The target is a DUF4240 domain-containing protein from Pseudomonadota.

Target sequence: MAWTVFEYLYRDADNHKAFGKVALEGVGADADWSAALKKLDEELYFVAEQVGLPPLYDRLYRWSENAPTDSDHYWHEFIAISVLDESILPTDISPVGTTEAFLDRLMGVGSWNIRPS

Starting nanobody, numbered sequentially rather than by an antibody scheme: EVQLLESGGGEVQPGGSLRLSCAASGFTTIFAYMSWYRQAPGKQREWVSIISPLGRTKYAESVKGRFTISRDNAKNTLYLQMSSLRAEDTAVYYCARTGNPFGRAGDLDDVDYWGQGTLVTVKP

Modelled complex:
């Protein structure tokens, strides 16, 4: 069984960072990934919740005791994808569904809601 | 595990050319932001170039028009083609994976993996 590992980060207004890795079951075709990555804002930015990924900003807020402010945004930043051809995931990587479902969600985003109402 | 291994450094005369290579493992280079940095003796490490997953490139002003970043998907390898080399290009060149290519290009804190470096010496 092959997994796609998707790596991303959240950066707050003070440049504090939280890094995340999730596993997607299966491997997408390069062309499908290229098309889906064009949906990212400036080839980089996305809102994690809108593509079914866990938001990373909660990790930063447990250290600060503050929720996001109006000056903070919900943008997450894409880092990389890789293929892991193993049947057992490392303990620091959580499965979050299939690559096909993720690509469908990303391709279906109409606009990025960086400030939930 | 992510690994980056540079090669292709060496000595060259002013005006000469070199091609640096960076073999990557543990991820797919075409779906990552990849960069070259360099560090001259006694200087801070500085950004040279970056390539995006979709193939957009940016260059430091000092190398624009002389250096070309590219990659070979079949070999999972990043390249830096250097031409019209000058004495001030003498440095250790580092391959890097970065997470923020269009914000503050050149921010070292944005690099999550570094290669070991390869030395380029442009003779006086």
């Amino acid at each position: 069984m092959a997994w796609t590992v998707f790596e991303y980060l959240y950066r707050d207004a003070d440049n504090h960072k939280a890094f995340g890795k999730v596993a997607l079951e299966g491997v997408g075709a390069d062309a499908d990934w290229s098309a889906a990555l064009k949906k990212l804002d400036e080839e980089l930015y996305f809102v994690a919740e809108q593509v079914g990924l866990p938001p990373l900003y909660d990790r930063l807020y447990r250290w600060s005791e503050n929720a996001p402010t109006d000056s903070d945004h919900y943008w997450h930043e894409f880092i990389a994808i890789s293929v892991l051809d193993e049947s057992i995931l490392p303990t620091d990587i959580s499965p979050v569904g299939t690559t096909e479902a993720f690509l469908d969600r990303l391709m279906g985003v109409g606009s990025w809601n960086i400030r939930p109402s | 595990e992510v690994q980056l291994l540079e090669s292709g450094g060496g000595e060259v005369q002013p005006g000469g050319s070199l091609r640096l290579s960076c073999a990557a493992s543990g991820f797919t280079t075409i779906f990552a932001y990849m960069s070259w940095y360099r560090q001259a003796p006694g200087k801070q490490r500085e950004w040279v170039s970056i390539i995006s997953p979709l193939g957009r490139t940016k260059y430091a002003e000092s190398v624009k028009g002389r250096f070309t970043i590219s990659r070979d998907n079949a070999k999972n390898t990043l390249y830096l083609q250097m031409s019209s080399l000058r004495a001030e290009d003498t440095a250790v060149y580092y391959c890097a994976r970065t997470g923020n290519p269009f914000g503050r290009a050149g921010d070292l804190d944005d690099v999550d993996y570094w290669g070991q470096g390869t030395l380029v010496t442009v003779k006086p």

All structures and outcomes here are computed predictions, not laboratory measurements.

What happens when the nanobody takes Phe31Asn in CDR1, Leu54Glu in CDR2 and Gly99Asp in CDR3?

Predicted binding is far weaker, and the binder cannot be placed reliably. Phe31 originally rests against the target's Asp30, Trp33, Leu37 and Ile81, and Leu54 against its Ser34, Lys38 and Glu43, while Gly99 makes little contact. Replacing two hydrophobic contacts with polar groups probably hurts, though this trial cannot apportion the blame.

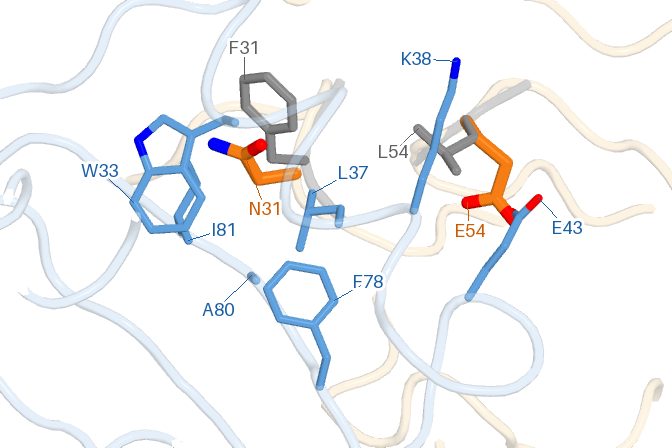
Phe31Asn and Leu54Glu laid onto the earlier pose, with old side chains gray, new ones orange, and target residues, including Trp33, Leu37 and Glu43, blue. Each close-up shows one of several predicted models, with close polar atoms joined by dashes; the text counts only contacts that most of the models share.

How do Thr28Asp and Tyr33Phe in CDR1 fare with Arg56Ile in CDR2?

They come out far behind the starting design, with no dependable predicted arrangement. The binder's Thr28 and Arg56 only graze the target, but Tyr33 lies against target Leu44 and hydrogen-bonds to the Glu43 backbone. Phenylalanine lacks tyrosine's hydroxyl, which may be part of the cost.

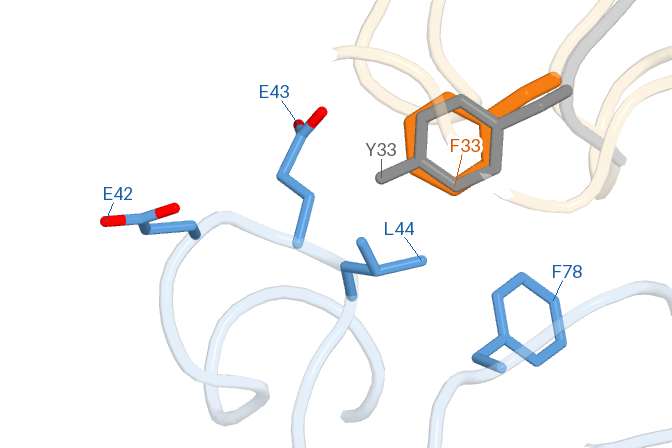
Tyr33Phe beside the target's Glu43 and Leu44.

What about Ala32Leu in CDR1 with Asn100Gln and Pro101Leu in CDR3?

Predicted binding is about the same, so the starting design stays. Leu32 meets target Ala80 as alanine does, and Gln100 remains peripheral. Binder position 101 loses its contact with target Leu44, and Arg97 its contact with target Ala80, at no evident net cost.

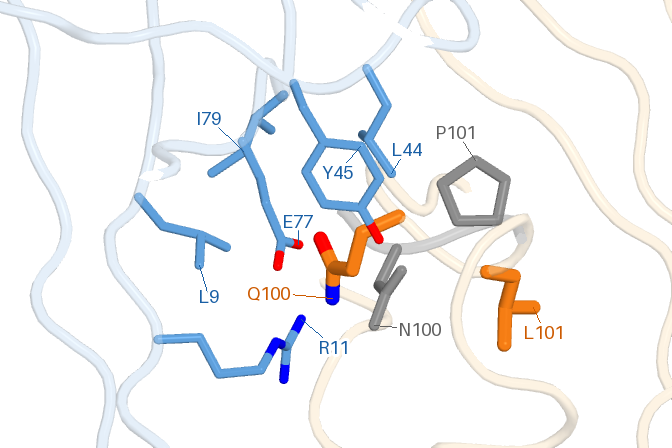
Pro101Leu and Asn100Gln near the target's Arg11, Leu44 and Glu77.

What does Gly103Arg do in CDR3?

It comes out ahead in the prediction and is carried forward. Glycine has no lasting contact here, whereas arginine forms a salt bridge with target Glu42 and both hydrogen-bonds to and lies against target Tyr45. A long, positive side chain seems to suit this acidic loop. The binder's Phe27 also gains contact with target Val5 and Ile93.

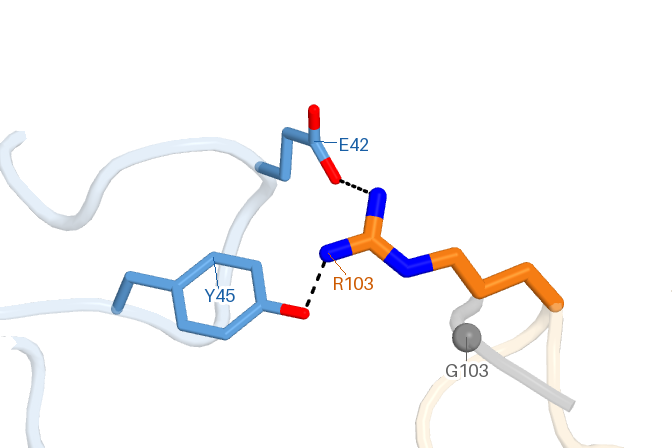
Gly103Arg with the target's Glu42 and Tyr45.

With Arg103 in place, how do the CDR2 mutations Ser52Asp and Arg56Gln compare?

Predicted binding is weaker. In the best design so far, target Glu43 takes a hydrogen bond from Ser52 and a salt bridge from Arg56. Both disappear and the binder shifts. Aspartate may be repelled by the glutamate, but neither mutation is tested alone.

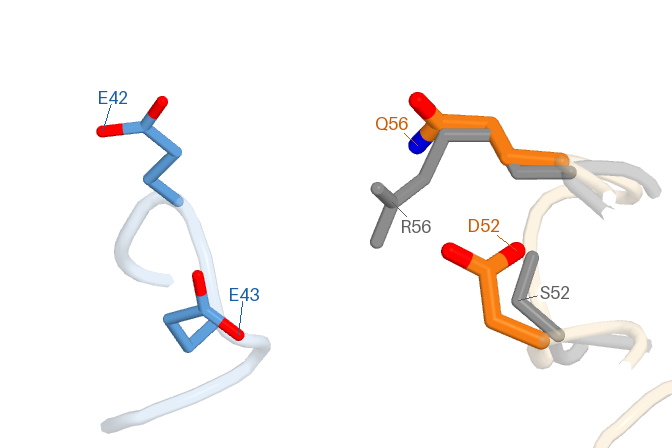
Arg56Gln and Ser52Asp near the target's Glu42 and Glu43.

What follows from Phe27Tyr in CDR1 and Asp109Gln in CDR3?

The prediction is essentially level, and neither is kept. Tyr27 covers the same target residues as phenylalanine: Val5, Ser82, Leu84 and Ile93. Gln109 adds hydrogen bonds to target Asn15 and Lys17, a reminder that extra bonds need not improve a design.

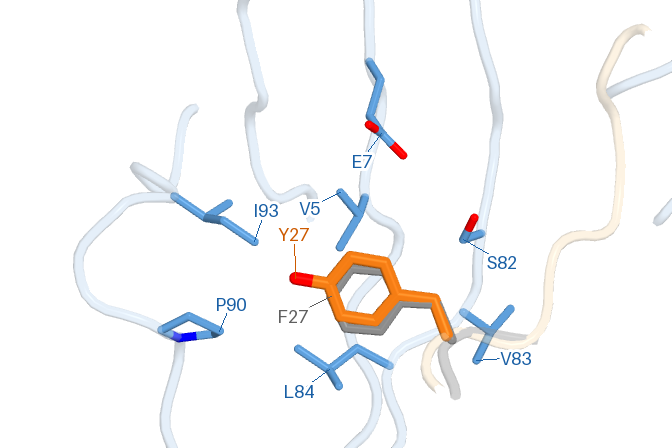
Phe27Tyr among the target's Val5, Ser82, Leu84 and Ile93.

How does Leu54Lys in CDR2 fare?

It falls far behind in the prediction, leaving the binder's placement uncertain. Leucine nestles against the target's helical Ser34, Leu37 and Lys38, as well as Glu43. Lysine probably fits this partly hydrophobic surface poorly and brings a like charge toward Lys38.

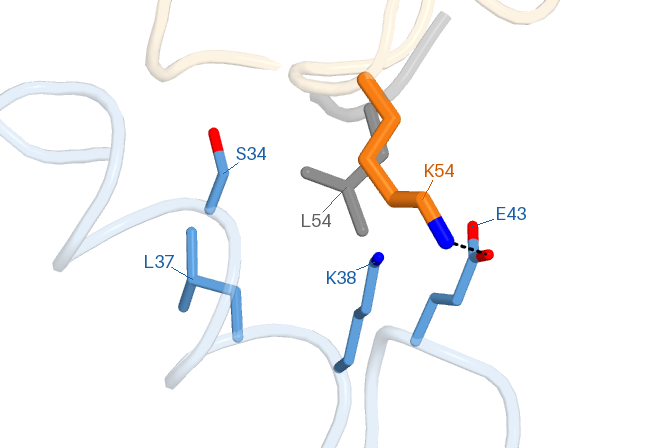
Leu54Lys with the target's Ser34, Leu37, Lys38 and Glu43.

What if Ile30His and Phe31Ile in CDR1 accompany Pro101Lys in CDR3?

Predicted binding is much weaker, and no reliable complex emerges. Beforehand, Ile30 contacts target Ile81 and Val83, Phe31 sits against target Trp33 and Leu37, and Pro101 meets target Leu44. Isoleucine may be unable to stand in for the broad aromatic ring, though the other mutations could also be responsible.

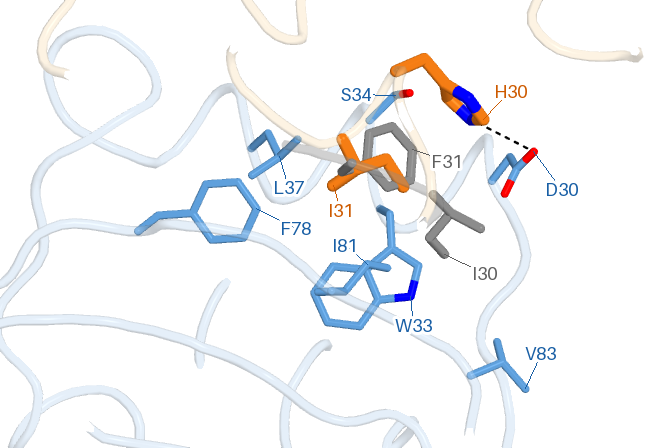
Phe31Ile and Ile30His near the target's Trp33, Leu37, Ile81 and Val83.

What is the effect of Thr28Phe in CDR1?

The variant comes out behind in the prediction. The ring lies against target Ser82 and Val83, and the residue's backbone hydrogen bond moves from Val83 to Ile81. The binder's Tyr33 loses its bond to target Glu43 and Phe27 sheds contacts, suggesting that accommodating the ring disturbs the loop.

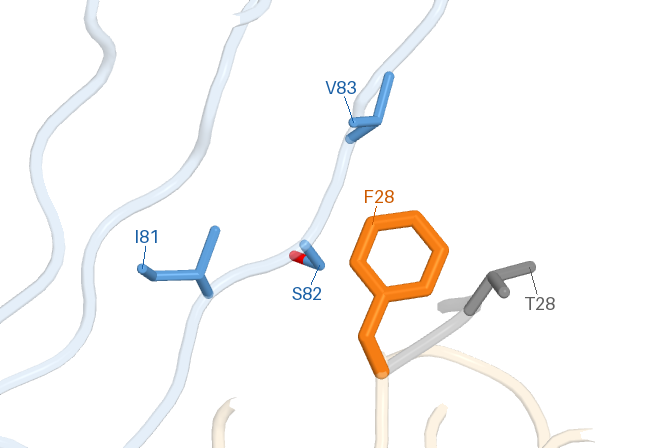
Thr28Phe by the target's Ile81, Ser82 and Val83, with the old binder laid onto the new pose.

And Ala32Ile, also in CDR1?

Predicted binding weakens. Position 32 still touches target Ala80, but the binder's Phe27 and Pro53 lose contacts. Since leucine is tolerated here in an earlier combination, isoleucine's branching near the backbone may matter more than its size.

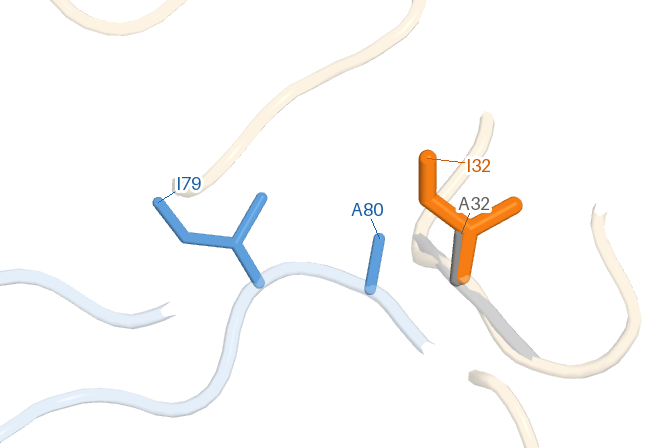
Ala32Ile beside the target's Ile79 and Ala80.

What comes of pairing Gly99Pro and Pro101Gly in CDR3?

Predicted binding is stronger, and both join Arg103 in the best design so far. Pro99 settles against target Ile79, which glycine only brushes, while Gly101 largely lets go of target Leu44. The binder's Asp112 also no longer sits near the like-charged target Glu7. Moving the proline may reshape the loop favorably, but the credit belongs to the pair.

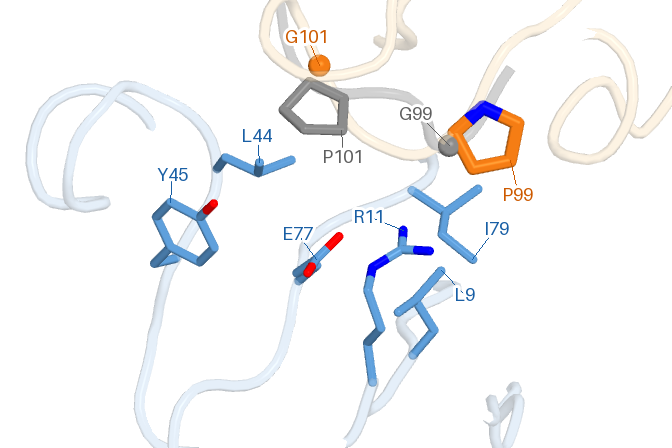
Gly99Pro and Pro101Gly near the target's Arg11, Leu44 and Ile79.

How does Pro99Val then compare in CDR3?

It roughly ties in the prediction, so proline stays. Valine keeps the contact with target Ile79, reaches Leu9 and Lys17, and makes a backbone hydrogen bond to Arg11, while the binder's Phe27 loses contacts. Either compact nonpolar residue appears acceptable here.

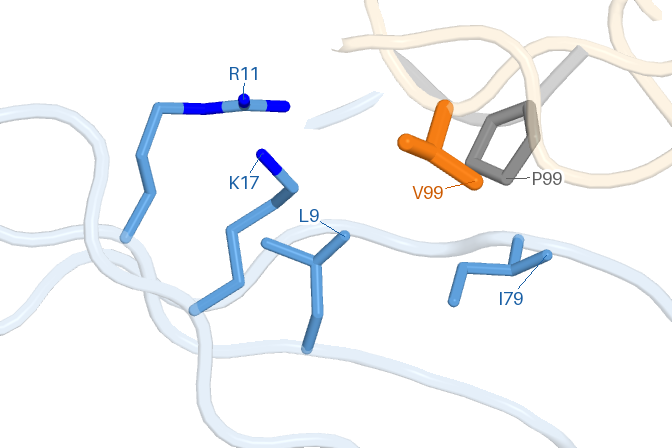
Pro99Val with the target's Leu9, Arg11, Lys17 and Ile79.

What do Phe31Asn in CDR1 and Arg104Tyr in CDR3 do together?

They come out far behind in the prediction, without a trustworthy binding position. Tyrosine removes a positive charge that lies near target Arg11, but asparagine takes away the ring facing target Trp33, Leu37 and Ile81. That loss is the likelier cause, given the earlier Phe31 replacements, though none is isolated.

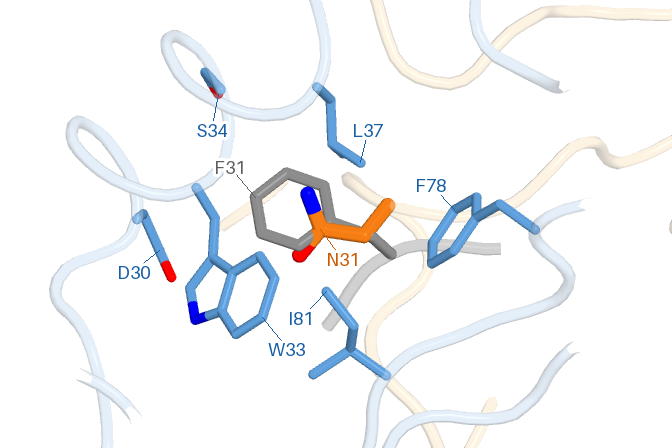
Phe31Asn among the target's Trp33, Leu37, Phe78 and Ile81.

Where does Arg56Pro in CDR2 leave the design?

Its predicted binding is weaker. The salt bridge to target Glu43 gives way to a glancing contact, and the binder's Pro53 also loses its packing against Glu43. Either the missing charge or proline's constraint on the backbone could account for this.

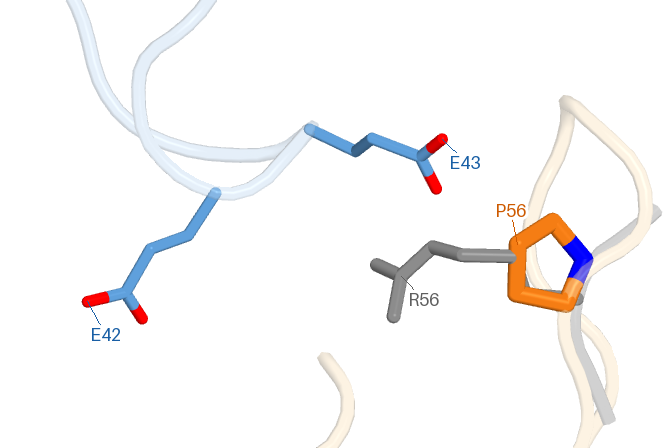
Arg56Pro near the target's Glu42 and Glu43.

What happens with Ile30Asp in CDR1 and Pro53Arg in CDR2?

Predicted binding is far weaker. Arg53 retains proline's contacts with target Glu43 and Phe78 and adds hydrogen bonds, but the binder shifts. Its new Asp30 loses isoleucine's hold on target Ile81 and Val83 and lies near the target's own Asp30. Repulsion and displacement plausibly outweigh the added bonds.

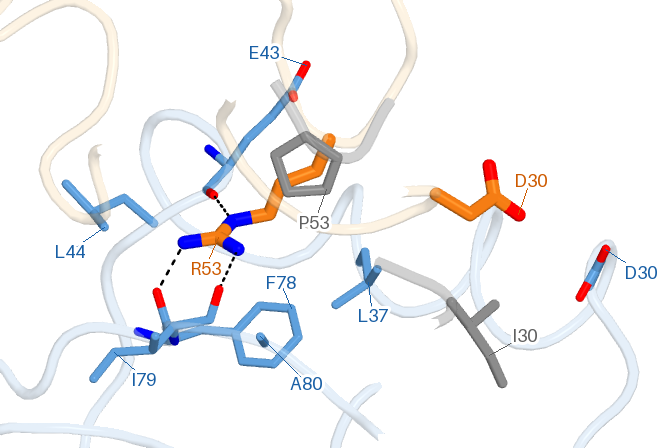
Pro53Arg and Ile30Asp with the target's Asp30, Glu43, Phe78 and Ile79.

How does Arg56Ser in CDR2 fare with Thr98Ile and Asn100Gly in CDR3?

The trio comes out ahead in the prediction and is carried forward. Its own contacts do not explain why: Ser56 gives up the salt bridge to target Glu43, Ile98 has no steady partner, and Gly100 only skims the surface. Elsewhere, the binder's Phe27 trades its earlier contacts for target Ala80, Thr28 bonds to target Ile81, and Phe31 reaches target Ser34. The salt bridge is evidently dispensable here, so Arg56Pro may suffer more from proline itself.

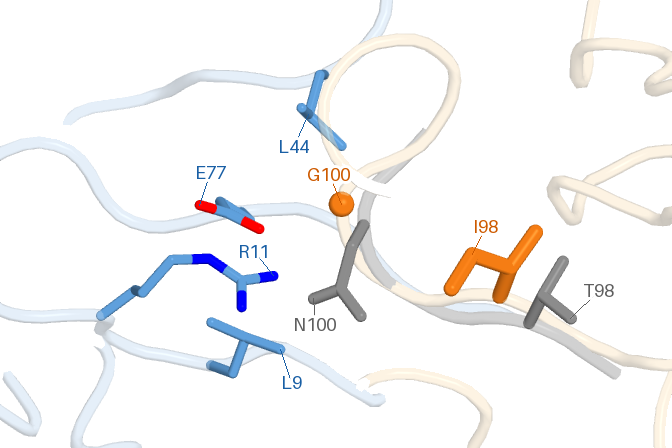
Asn100Gly and Thr98Ile with the target's Leu9, Arg11, Leu44 and Glu77.

What about Thr28Trp and Ile30His in CDR1?

Predicted binding hardly changes, and neither is adopted. Trp28 keeps the backbone bond to target Ile81 and adds packing against Ile81 and Val83, while His30 turns a faint contact with target Asp30 into a hydrogen bond. The binder's Phe31 loses touch with target Ser34, perhaps offsetting these gains.

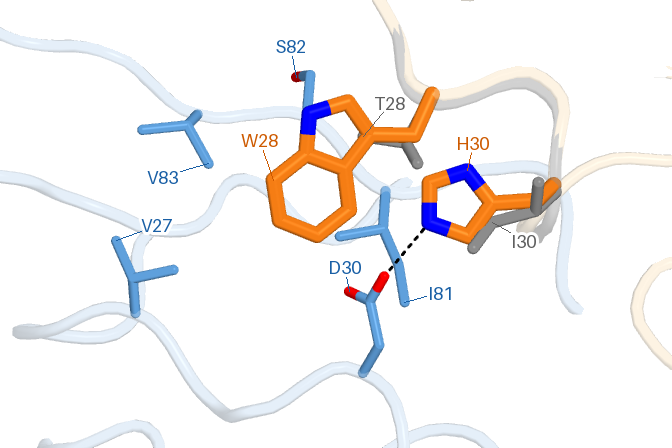
Thr28Trp and Ile30His near the target's Asp30, Ile81 and Val83.

What results from Ser52Arg and Pro53His in CDR2?

The pair lands far behind in the prediction. His53 presses against target Phe78, but Arg52 loses serine's hydrogen bond to target Glu43 and forms no salt bridge in its place. The binder's Arg103 also parts from target Glu42. This stretch of CDR2 may have too little room for larger side chains.

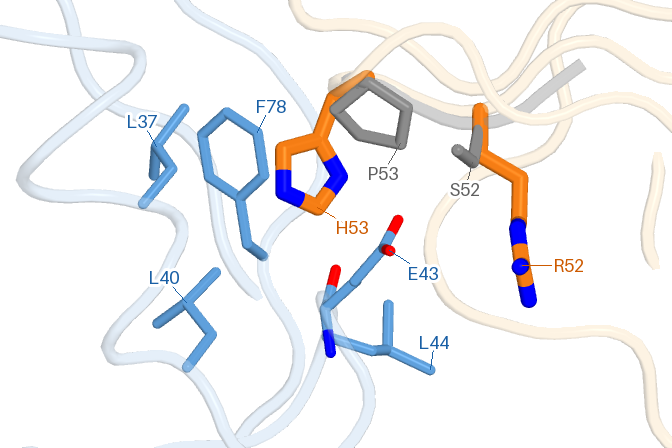
Pro53His and Ser52Arg by the target's Glu43, Leu44 and Phe78.

Which design is best overall?

It carries Arg56Ser, Thr98Ile, Gly99Pro, Asn100Gly, Pro101Gly and Gly103Arg. Its interface is modelled with confidence, and its predicted binding is far stronger than the starting design's.

Final sequence: EVQLLESGGGEVQPGGSLRLSCAASGFTTIFAYMSWYRQAPGKQREWVSIISPLGSTKYAESVKGRFTISRDNAKNTLYLQMSSLRAEDTAVYYCARIPGGFRRAGDLDDVDYWGQGTLVTVKP

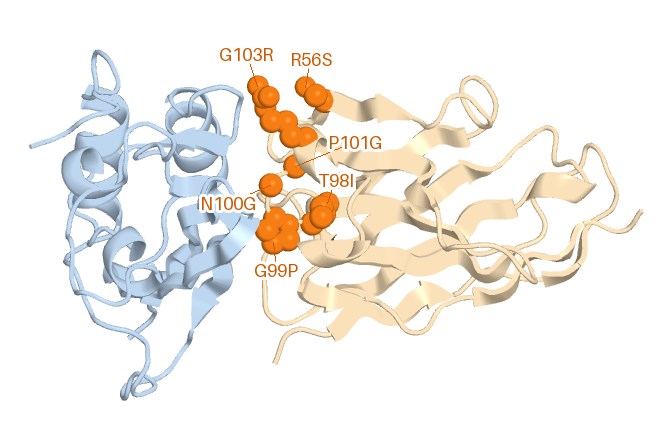
The whole final complex, with the target pale blue, the binder pale orange, and side chains that differ from the start as orange spheres.

What does this target want from a binder?

The predictions favor two hydrophobic anchors: an aromatic Phe31 against the target's Trp33, Leu37, Phe78 and Ile81, and Leu54 against its Leu37 and Lys38. Beside them, the binder's Tyr33 and small, polar Ser52 hydrogen-bond to target Glu43. A compact nonpolar residue at binder position 99 covers target Ile79, and the CDR1 backbone pairs with target Ile81.

They also favor complementary charges in CDR3. Arg103 facing target Glu42 is the one gain traced to a single mutation. The binder's Arg97 pairs with target Glu7, and Asp110 with target Arg11 and Lys17, although no trial varies either.

The changes to avoid, going by the predictions, are charge at binder position 54, isoleucine at 32, proline at 56 and phenylalanine at 28. On the less direct evidence of combined mutations, so are losing the ring at 31, adding bulk at 52 and 53, and placing acidic side chains near the target's Asp30 or Glu43.